Student: How does a nanobody grip a helical surface where hydrophobic side chains lie among arginines, covering the greasy parts while accommodating the charges? The target is cytochrome c556 from Idiomarinaceae.

Target sequence: MRFTSILAVAATAVITVTALQYSAPATADAFADAEDAVKYRQSAFSLIRENFGHMAGMVRGEIEFDAESFQKRAEALKHLSYIPFDGFSGAGHGVTENSDALPSIWENWGDFSEKSEAFNKAAHELATASQSGDLRSIRPKFMATARTCQQCHEGYRAD

Starting nanobody: EVQLVESGGGVVQPGGSLRLSCAASGSTISSPIMYWYRQAAGIERELIATIFNEEETDYVDSVKGRFTISRDNSENTMYLQMNSLRAEDTGLYYCAALDATPRKIDIYWGQGTLVTVSS

The two are predicted to dock like this:
Amino acid sequence: MRFTSILAVAATAVITVTALQYSAPATADAFADAEDAVKYRQSAFSLIRENFGHMAGMVRGEIEFDAESFQKRAEALKHLSYIPFDGFSGAGHGVTENSDALPSIWENWGDFSEKSEAFNKAAHELATASQSGDLRSIRPKFMATARTCQQCHEGYRAD
Amino acid sequence: EVQLVESGGGVVQPGGSLRLSCAASGSTISSPIMYWYRQAAGIERELIATIFNEEETDYVDSVKGRFTISRDNSENTMYLQMNSLRAEDTGLYYCAALDATPRKIDIYWGQGTLVTVSS
């Protein structure tokens, strides 16, 4: 028995429906809620500690100094140096729950902002010094960066 | 957590010597980077000497050749040997330690010890 296949050529009209993308205007607050803001700043500080801690090992001779590795970590730190601070405004404003952040941050926002800028400046100078590949020129800038961390911690981080 | 206690400050004549000590306890890392700072009246705290490890130290120009930083890890004590003292060396001397790990980054400070160089 021969089955004759009928080829029905259906002209498929491809109707491209361009979905109307409506985008809500971006708010000044980058975070949906307090939990997201706190997680963001804590994750950013974790990356800062990992990279700075490894650089500290090289500076004190516990880890063999590798100029390329140090430069990459110093460059990462430079960019990370301002990232966590978005997590202290908007939805993250005043949030101390499940966090080491002290209320004094928002009571003294001008001083907190100045100290965050000092950290950014010191991290930039460390990244610049790291390009030399010379520990003697790097060490002063590494120490200046460490001091900016402590200056914030003295007033703004729980024990 | 890290605690630092300075001692050995006092009054000395120009050209004299003092040895400062910094006893450390509670460090989470062995052989942390340690410092001596000084603060003269009306001036911000100045870093003067650093010990990075047993072989690597650094000094500001004003104290090079006169001051020696050292460490005795068996006693958890850092020292500053200060020779050929000058009136400009007068101030509060602080030790400090960097505790920098993936878990925390902090500088710990002692209370300071007073050095007075007067004729």

Tutor: Arginine offers a carbon stem to lean on as well as a charged tip to pair with, so both shape and polarity count. Every structure and outcome here is computed, and none is confirmed by experiment. Numbering is sequential along each chain, with no antibody scheme.

Student: The starting design is the current lead. What about p.Tyr35Arg + p.Thr101Gly? Tyr35 in CDR1 rests on target Met143, while Thr101 in CDR3 grazes target Arg49 and Gly53.

Tutor: The pair is expected to reduce affinity greatly, and no reliable binding arrangement emerges. A positive charge may suit this arginine-rich face poorly, and glycine may loosen the loop.

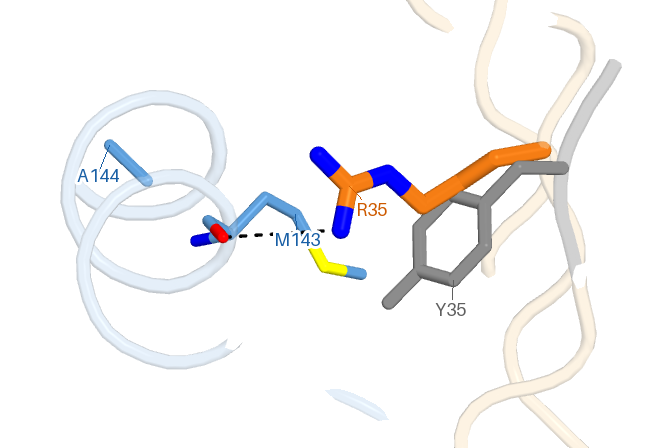
Binder p.Tyr35Arg near Met143 and Ala144, with the old side chain gray, the new one orange and target residues blue. Here and below, any dashes link polar atoms that lie close in one sampled model; the text counts only contacts that most of the models share.

Student: In CDR2, Asn53 hydrogen-bonds to the backbone of target Arg60. What does p.Asn53Ser do?

Tutor: It is predicted to be very harmful, leaving the nanobody's placement uncertain. Serine is also polar, but may be too short to reach that backbone.

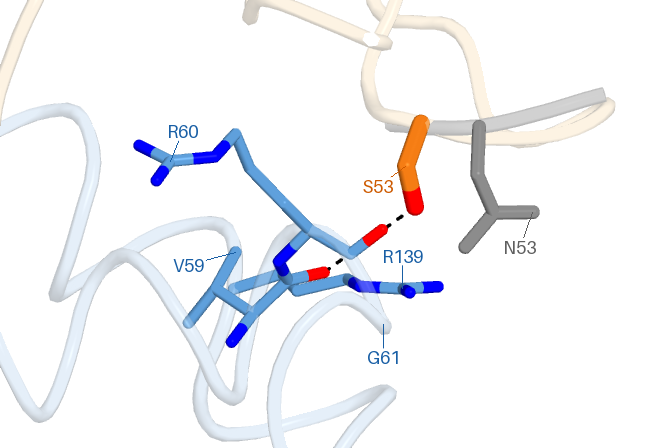
Binder p.Asn53Ser beside target Val59, Arg60 and Gly61.

Student: Its neighbour, binder Phe52, lies against target Val59 and Arg139. How does p.Phe52Ile fare?

Tutor: The modelled interaction gets much weaker, with no trustworthy docking. A smaller, branched side chain probably cannot replace the ring's broad face.

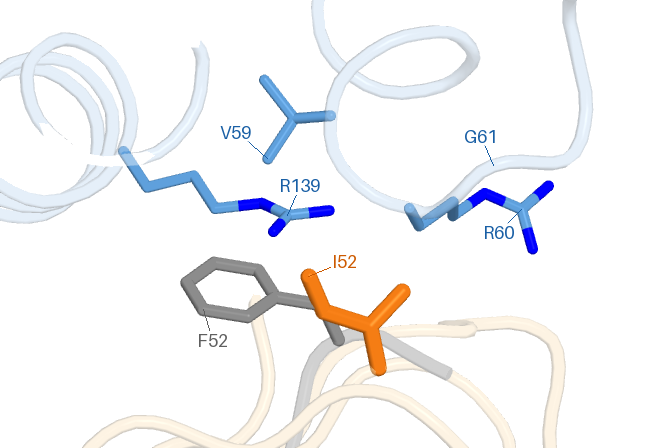
Binder p.Phe52Ile, overlaid on the earlier pose, near target Val59, Arg60 and Arg139.

Student: And p.Glu56Ala + p.Ile105Leu? Glu56 in CDR2 forms a salt bridge with target Arg139. Ile105 in CDR3 touches target Arg49, Phe52 and Cys149, and its backbone bonds to His153.

Tutor: This is expected to be a weaker binder. Its contacts cannot be read reliably, so the cost could come from the missing charge, leucine's different branching, or both.

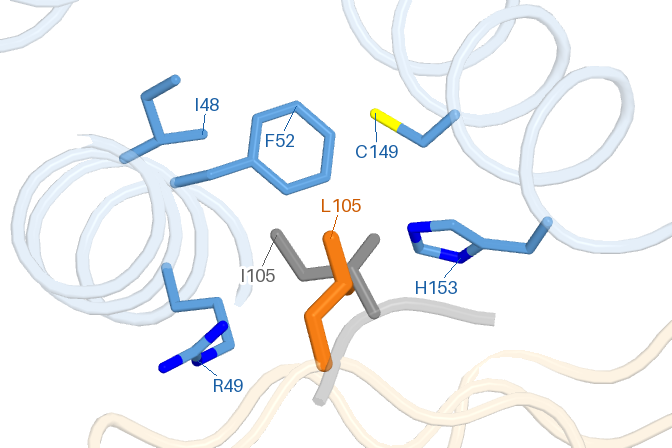
Binder p.Ile105Leu among target Arg49, Phe52, Cys149 and His153.

Student: What of p.Glu56Tyr + p.Ile107Phe? That replaces the same glutamate, along with a CDR3 isoleucine lying on target Ala146, Arg147 and Gln150.

Tutor: The pair is expected to enhance affinity greatly, and gives us the current lead. Tyr56 leans on target Arg139 without a salt bridge, while Phe107 covers target Ala146, Cys149, Gln150 and His153. Binder Tyr35 gains a hydrogen bond to target Gln150, though some packing elsewhere is lost. Phenylalanine may fit this helix better, but the round does not separate the mutations.

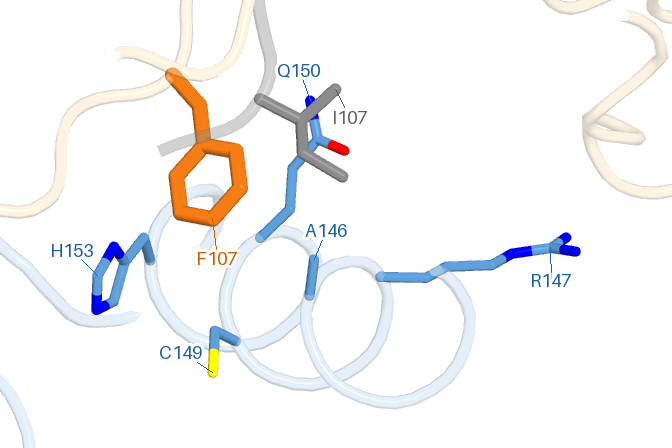
Binder p.Ile107Phe against target Ala146, Cys149, Gln150 and His153.

Student: On that background, what about p.Pro32Phe + p.Asp106Glu? Pro32 in CDR1 has no lasting target contact, and Asp106 in CDR3 pairs with target Arg157.

Tutor: The modelled interaction gets stronger, and both mutations are kept. Glu106 retains the salt bridge, and Phe32 finds no steady partner. Glutamate's reach or a reshaped CDR1 might help, but the contacts do not explain the gain.

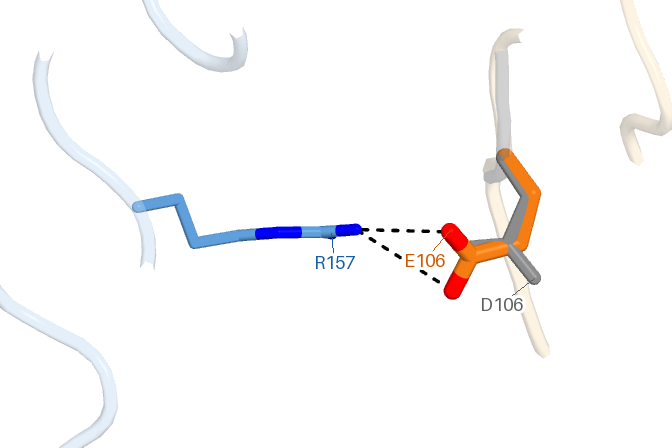
Binder p.Asp106Glu beside target Arg157.

Student: Binder Thr101 still only brushes target Arg49 and Gly53. What happens with p.Thr101Gln?

Tutor: It is predicted to be harmless but no improvement, so threonine stays. Glutamine makes the same glancing contacts, probably too faint to matter. Binder Arg103 trades a backbone hydrogen bond to target Arg49 for a salt bridge with Glu50.

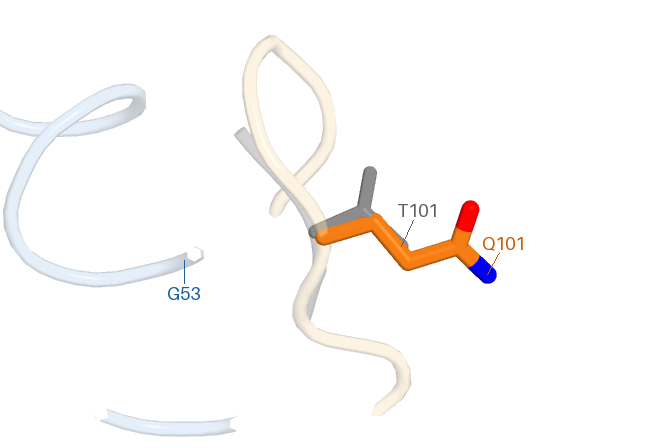
Binder p.Thr101Gln near target Gly53.

Student: How about p.Asp58His + p.Ile105Phe? Asp58 in CDR2 skims target Pro140, and Ile105 now sits on target Arg49 and Phe52.

Tutor: This is expected to be a far weaker binder than the current lead, and the complex is poorly defined. A ring may crowd position 105, although the histidine could also contribute.

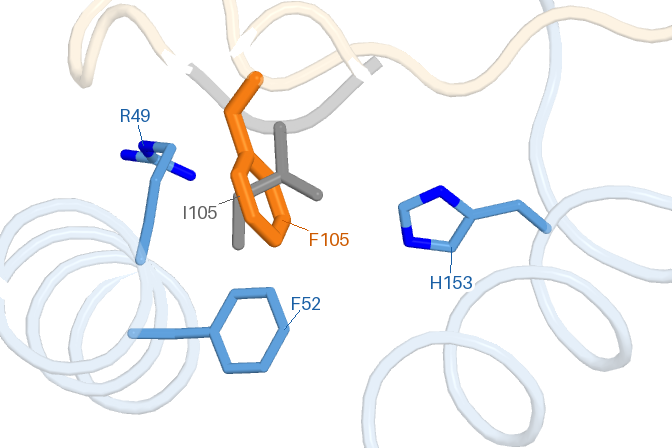
Binder p.Ile105Phe, overlaid on the earlier pose, with target Arg49, Phe52 and His153.

Student: And p.Ser30Thr + p.Thr50Asn? Ser30 in CDR1 just reaches target Arg60, while Thr50 in CDR2 presses on target Met143.

Tutor: Together they are predicted to be very harmful, with no dependable fit to inspect. Asparagine's polar amide may be a poor neighbour for methionine, but its effect is not isolated.

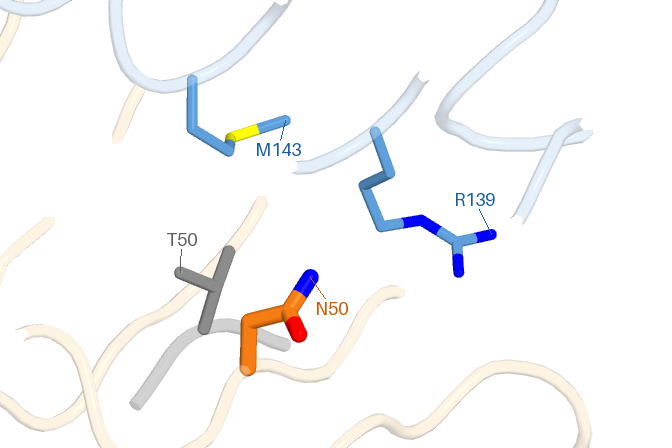
Binder p.Thr50Asn near target Arg139 and Met143.

Student: What does p.Phe52Ile + p.Asn53Gln do? Binder Phe52 now touches target Val59, Arg60, Arg139 and Met143, and Asn53 still bonds to the Arg60 backbone.

Tutor: The modelled interaction gets much weaker. Gln53 preserves that bond, but Ile52 loses target Arg139, and binder Tyr35 and Arg45 lose polar contacts. Since isoleucine alone fares badly on the starting design, the missing ring is a plausible cause.

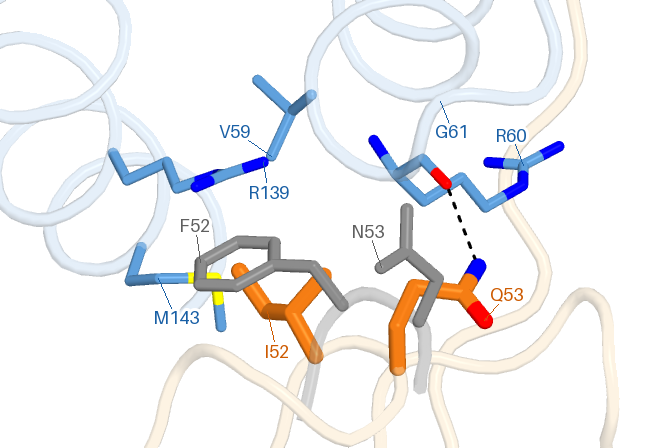
Binder p.Phe52Ile + p.Asn53Gln with target Val59, Arg60, Arg139 and Met143.

Student: In CDR3, Ala100 lightly touches target Gly53 and Ala56, and Thr101 grazes target Arg49 and Gly53. What about p.Ala100Phe + p.Thr101Ser?

Tutor: That is expected to reduce affinity sharply, and the binding geometry becomes uncertain. Position 101 tolerates glutamine, so I suspect there is too little room for a ring at 100, though serine is untested alone.

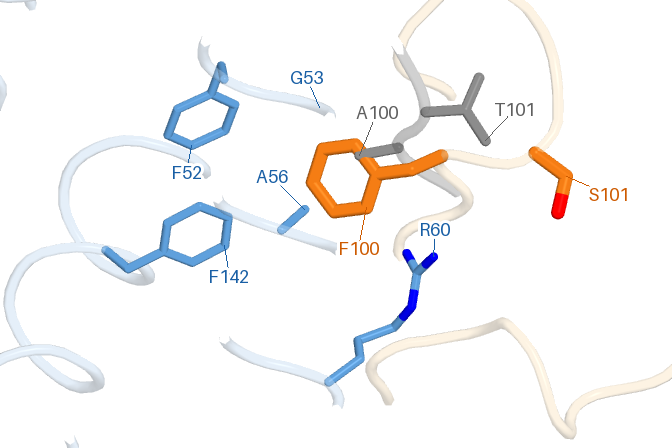
Binder p.Ala100Phe + p.Thr101Ser near target Phe52, Gly53, Ala56 and Phe142.

Student: And p.Ile33Val + p.Phe107Ile? Ile33 in CDR1 meets target Arg60 and Met143, while Phe107 lies along the target helix from Ala146 to His153.

Tutor: The variant is expected to be a much weaker binder, with no clear placement. Both side chains shrink, which probably leaves hydrophobic surface poorly covered.

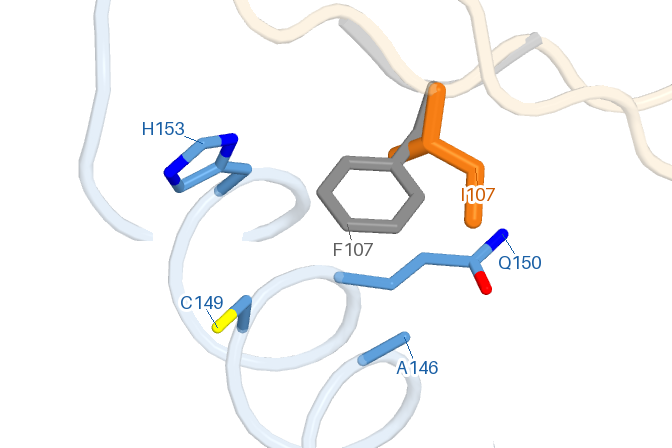
Binder p.Phe107Ile, overlaid on the earlier pose, with target Ala146, Cys149, Gln150 and His153.

Student: What follows from p.Ser30Leu + p.Pro102Leu? Ser30 brushes target Arg60, and Pro102 in CDR3 nestles against target Glu50, Gly53 and His54.

Tutor: The pair is predicted to be harmful. Leu30 remains peripheral, Leu102 keeps only target His54, and binder Arg45 loses its salt bridge to target Glu154. Proline's compact, rigid ring may hold the loop against the helix.

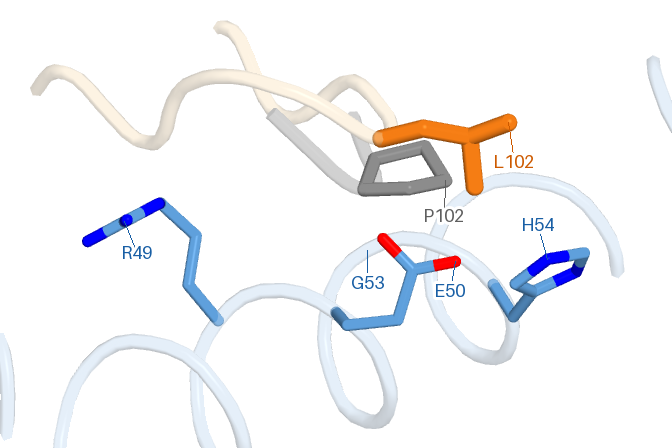
Binder p.Pro102Leu beside target Glu50, Gly53 and His54.

Student: How about p.Tyr35Phe + p.Phe52Trp? Tyr35 touches target Met143 and hydrogen-bonds to Gln150. Binder Phe52 sits among target Val59, Arg60, Arg139 and Met143.

Tutor: The modelled interaction gets far weaker. Phe35, lacking the hydroxyl, loses target Gln150. Trp52 gives up target Arg60 and reaches Phe142, which binder Leu98 no longer touches. The lost bond, the bulkier ring, or both could be responsible.

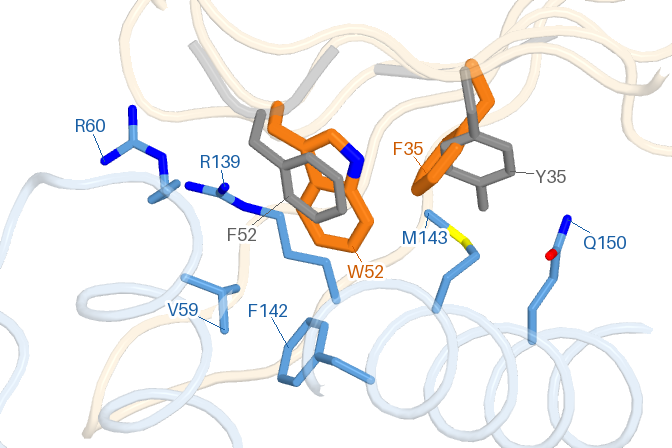
Binder p.Tyr35Phe + p.Phe52Trp with target Arg60, Phe142, Met143 and Gln150.

Student: Starting from those same two rings and their contacts, what about p.Tyr35Gln + p.Phe52Gln?

Tutor: This is expected to reduce affinity greatly, and no convincing complex emerges. Glutamine can hydrogen-bond, but probably cannot reproduce the aromatic packing around target Met143.

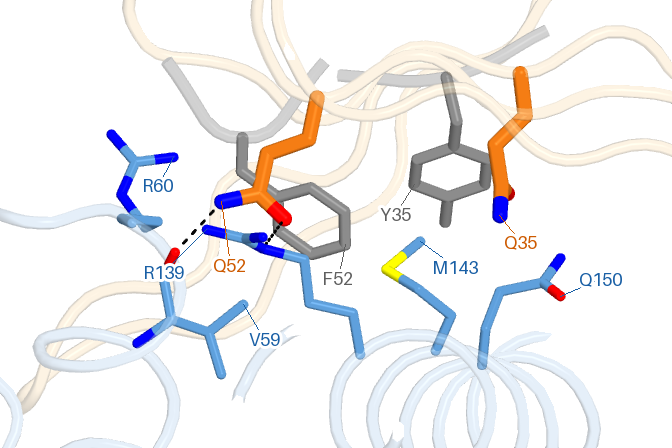
Binder p.Tyr35Gln + p.Phe52Gln with target Val59, Arg139, Met143 and Gln150.

Student: Binder Tyr56 leans on target Arg139. What does p.Tyr56Ala do?

Tutor: It is predicted to be helpful, and this variant becomes the current lead. Ala56 hardly reaches the arginine, and no new contact explains the gain. The ring seems dispensable, which hints that Phe107 drives the earlier gain alongside Tyr56, and Leu105 the earlier loss alongside Ala56, although the backgrounds differ.

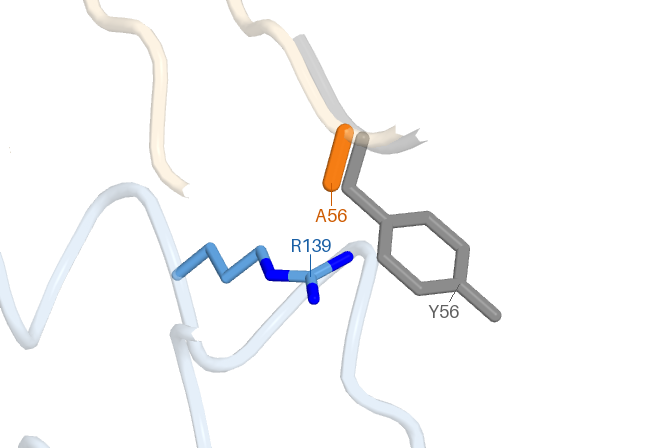
Binder p.Tyr56Ala beside target Arg139.

Student: And p.Thr28Ser, at a CDR1 position with no consistent target contact?

Tutor: Predicted affinity is about unchanged, so threonine stays. Ser28 has no steady partner either, which probably explains the indifference, though binder Pro102 loses its packing against target Glu50.

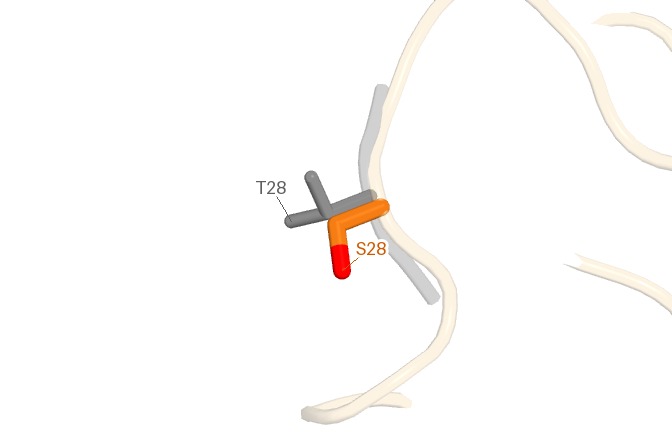
Binder p.Thr28Ser, with no target residue close enough to draw.

Student: What about p.Asn53Phe + p.Leu98Met? Asn53 bonds to the backbone of target Arg60, and Leu98 in CDR3 rests on target Phe142.

Tutor: The pair is predicted to be very harmful, and the interface cannot be placed with confidence. Phenylalanine's side chain cannot make that hydrogen bond, a likely cost, and methionine may fit less snugly than leucine.

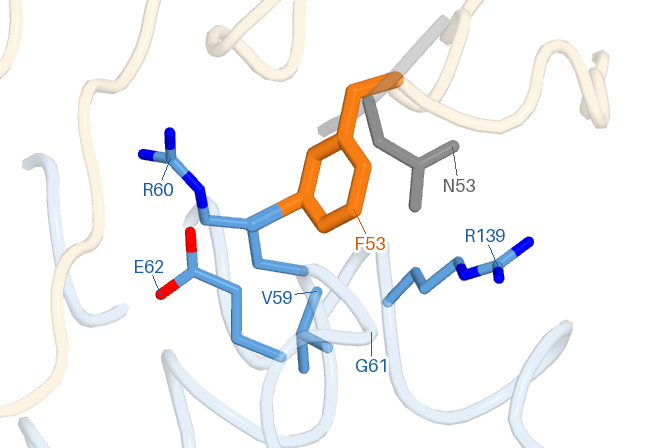
Binder p.Asn53Phe near target Val59, Arg60, Gly61 and Glu62.

Student: Which design comes out best overall?

Tutor: The one carrying p.Pro32Phe + p.Glu56Ala + p.Asp106Glu + p.Ile107Phe. It is expected to be a much stronger binder than the start, and its interface is predicted with confidence.

Its sequence: EVQLVESGGGVVQPGGSLRLSCAASGSTISSFIMYWYRQAAGIERELIATIFNEEATDYVDSVKGRFTISRDNSENTMYLQMNSLRAEDTGLYYCAALDATPRKIEFYWGQGTLVTVSS

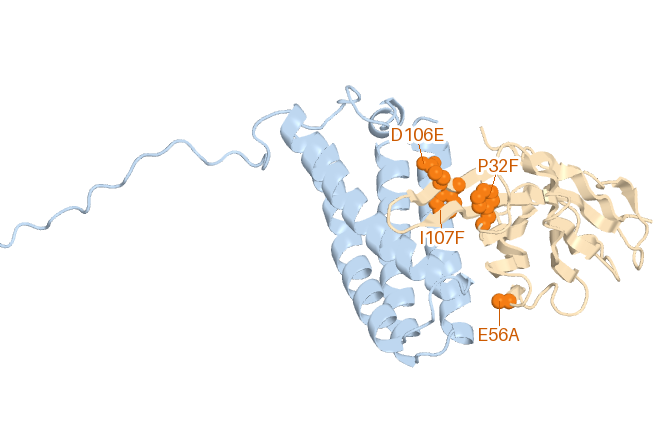
The whole final complex, with the target pale blue, the binder pale orange and side chains that differ from the start as orange spheres.

Student: So what does this target want from a binder?

Tutor: The predictions favor phenylalanine at binder position 52, between target Val59, Arg60, Arg139 and Met143, and at 107, along the helix bearing Gln150 and His153. They favor Asn53 for bonding to the target's Arg60 backbone, and Tyr35 for covering target Met143 while bonding to Gln150. Binder Ile33, Thr50, Leu98, Pro102 and Ile105 supply the surrounding packing. Binder Glu106 and framework Arg45 pair with target Arg157 and Glu154 respectively, while alanine suffices at 56.

They disfavor isoleucine at 52 and serine at 53. With less certainty, because the evidence comes from paired mutations, they also argue against rings at 53, 100 or 105, smaller side chains at 33 or 107, and replacing Tyr35, Thr50 or Pro102.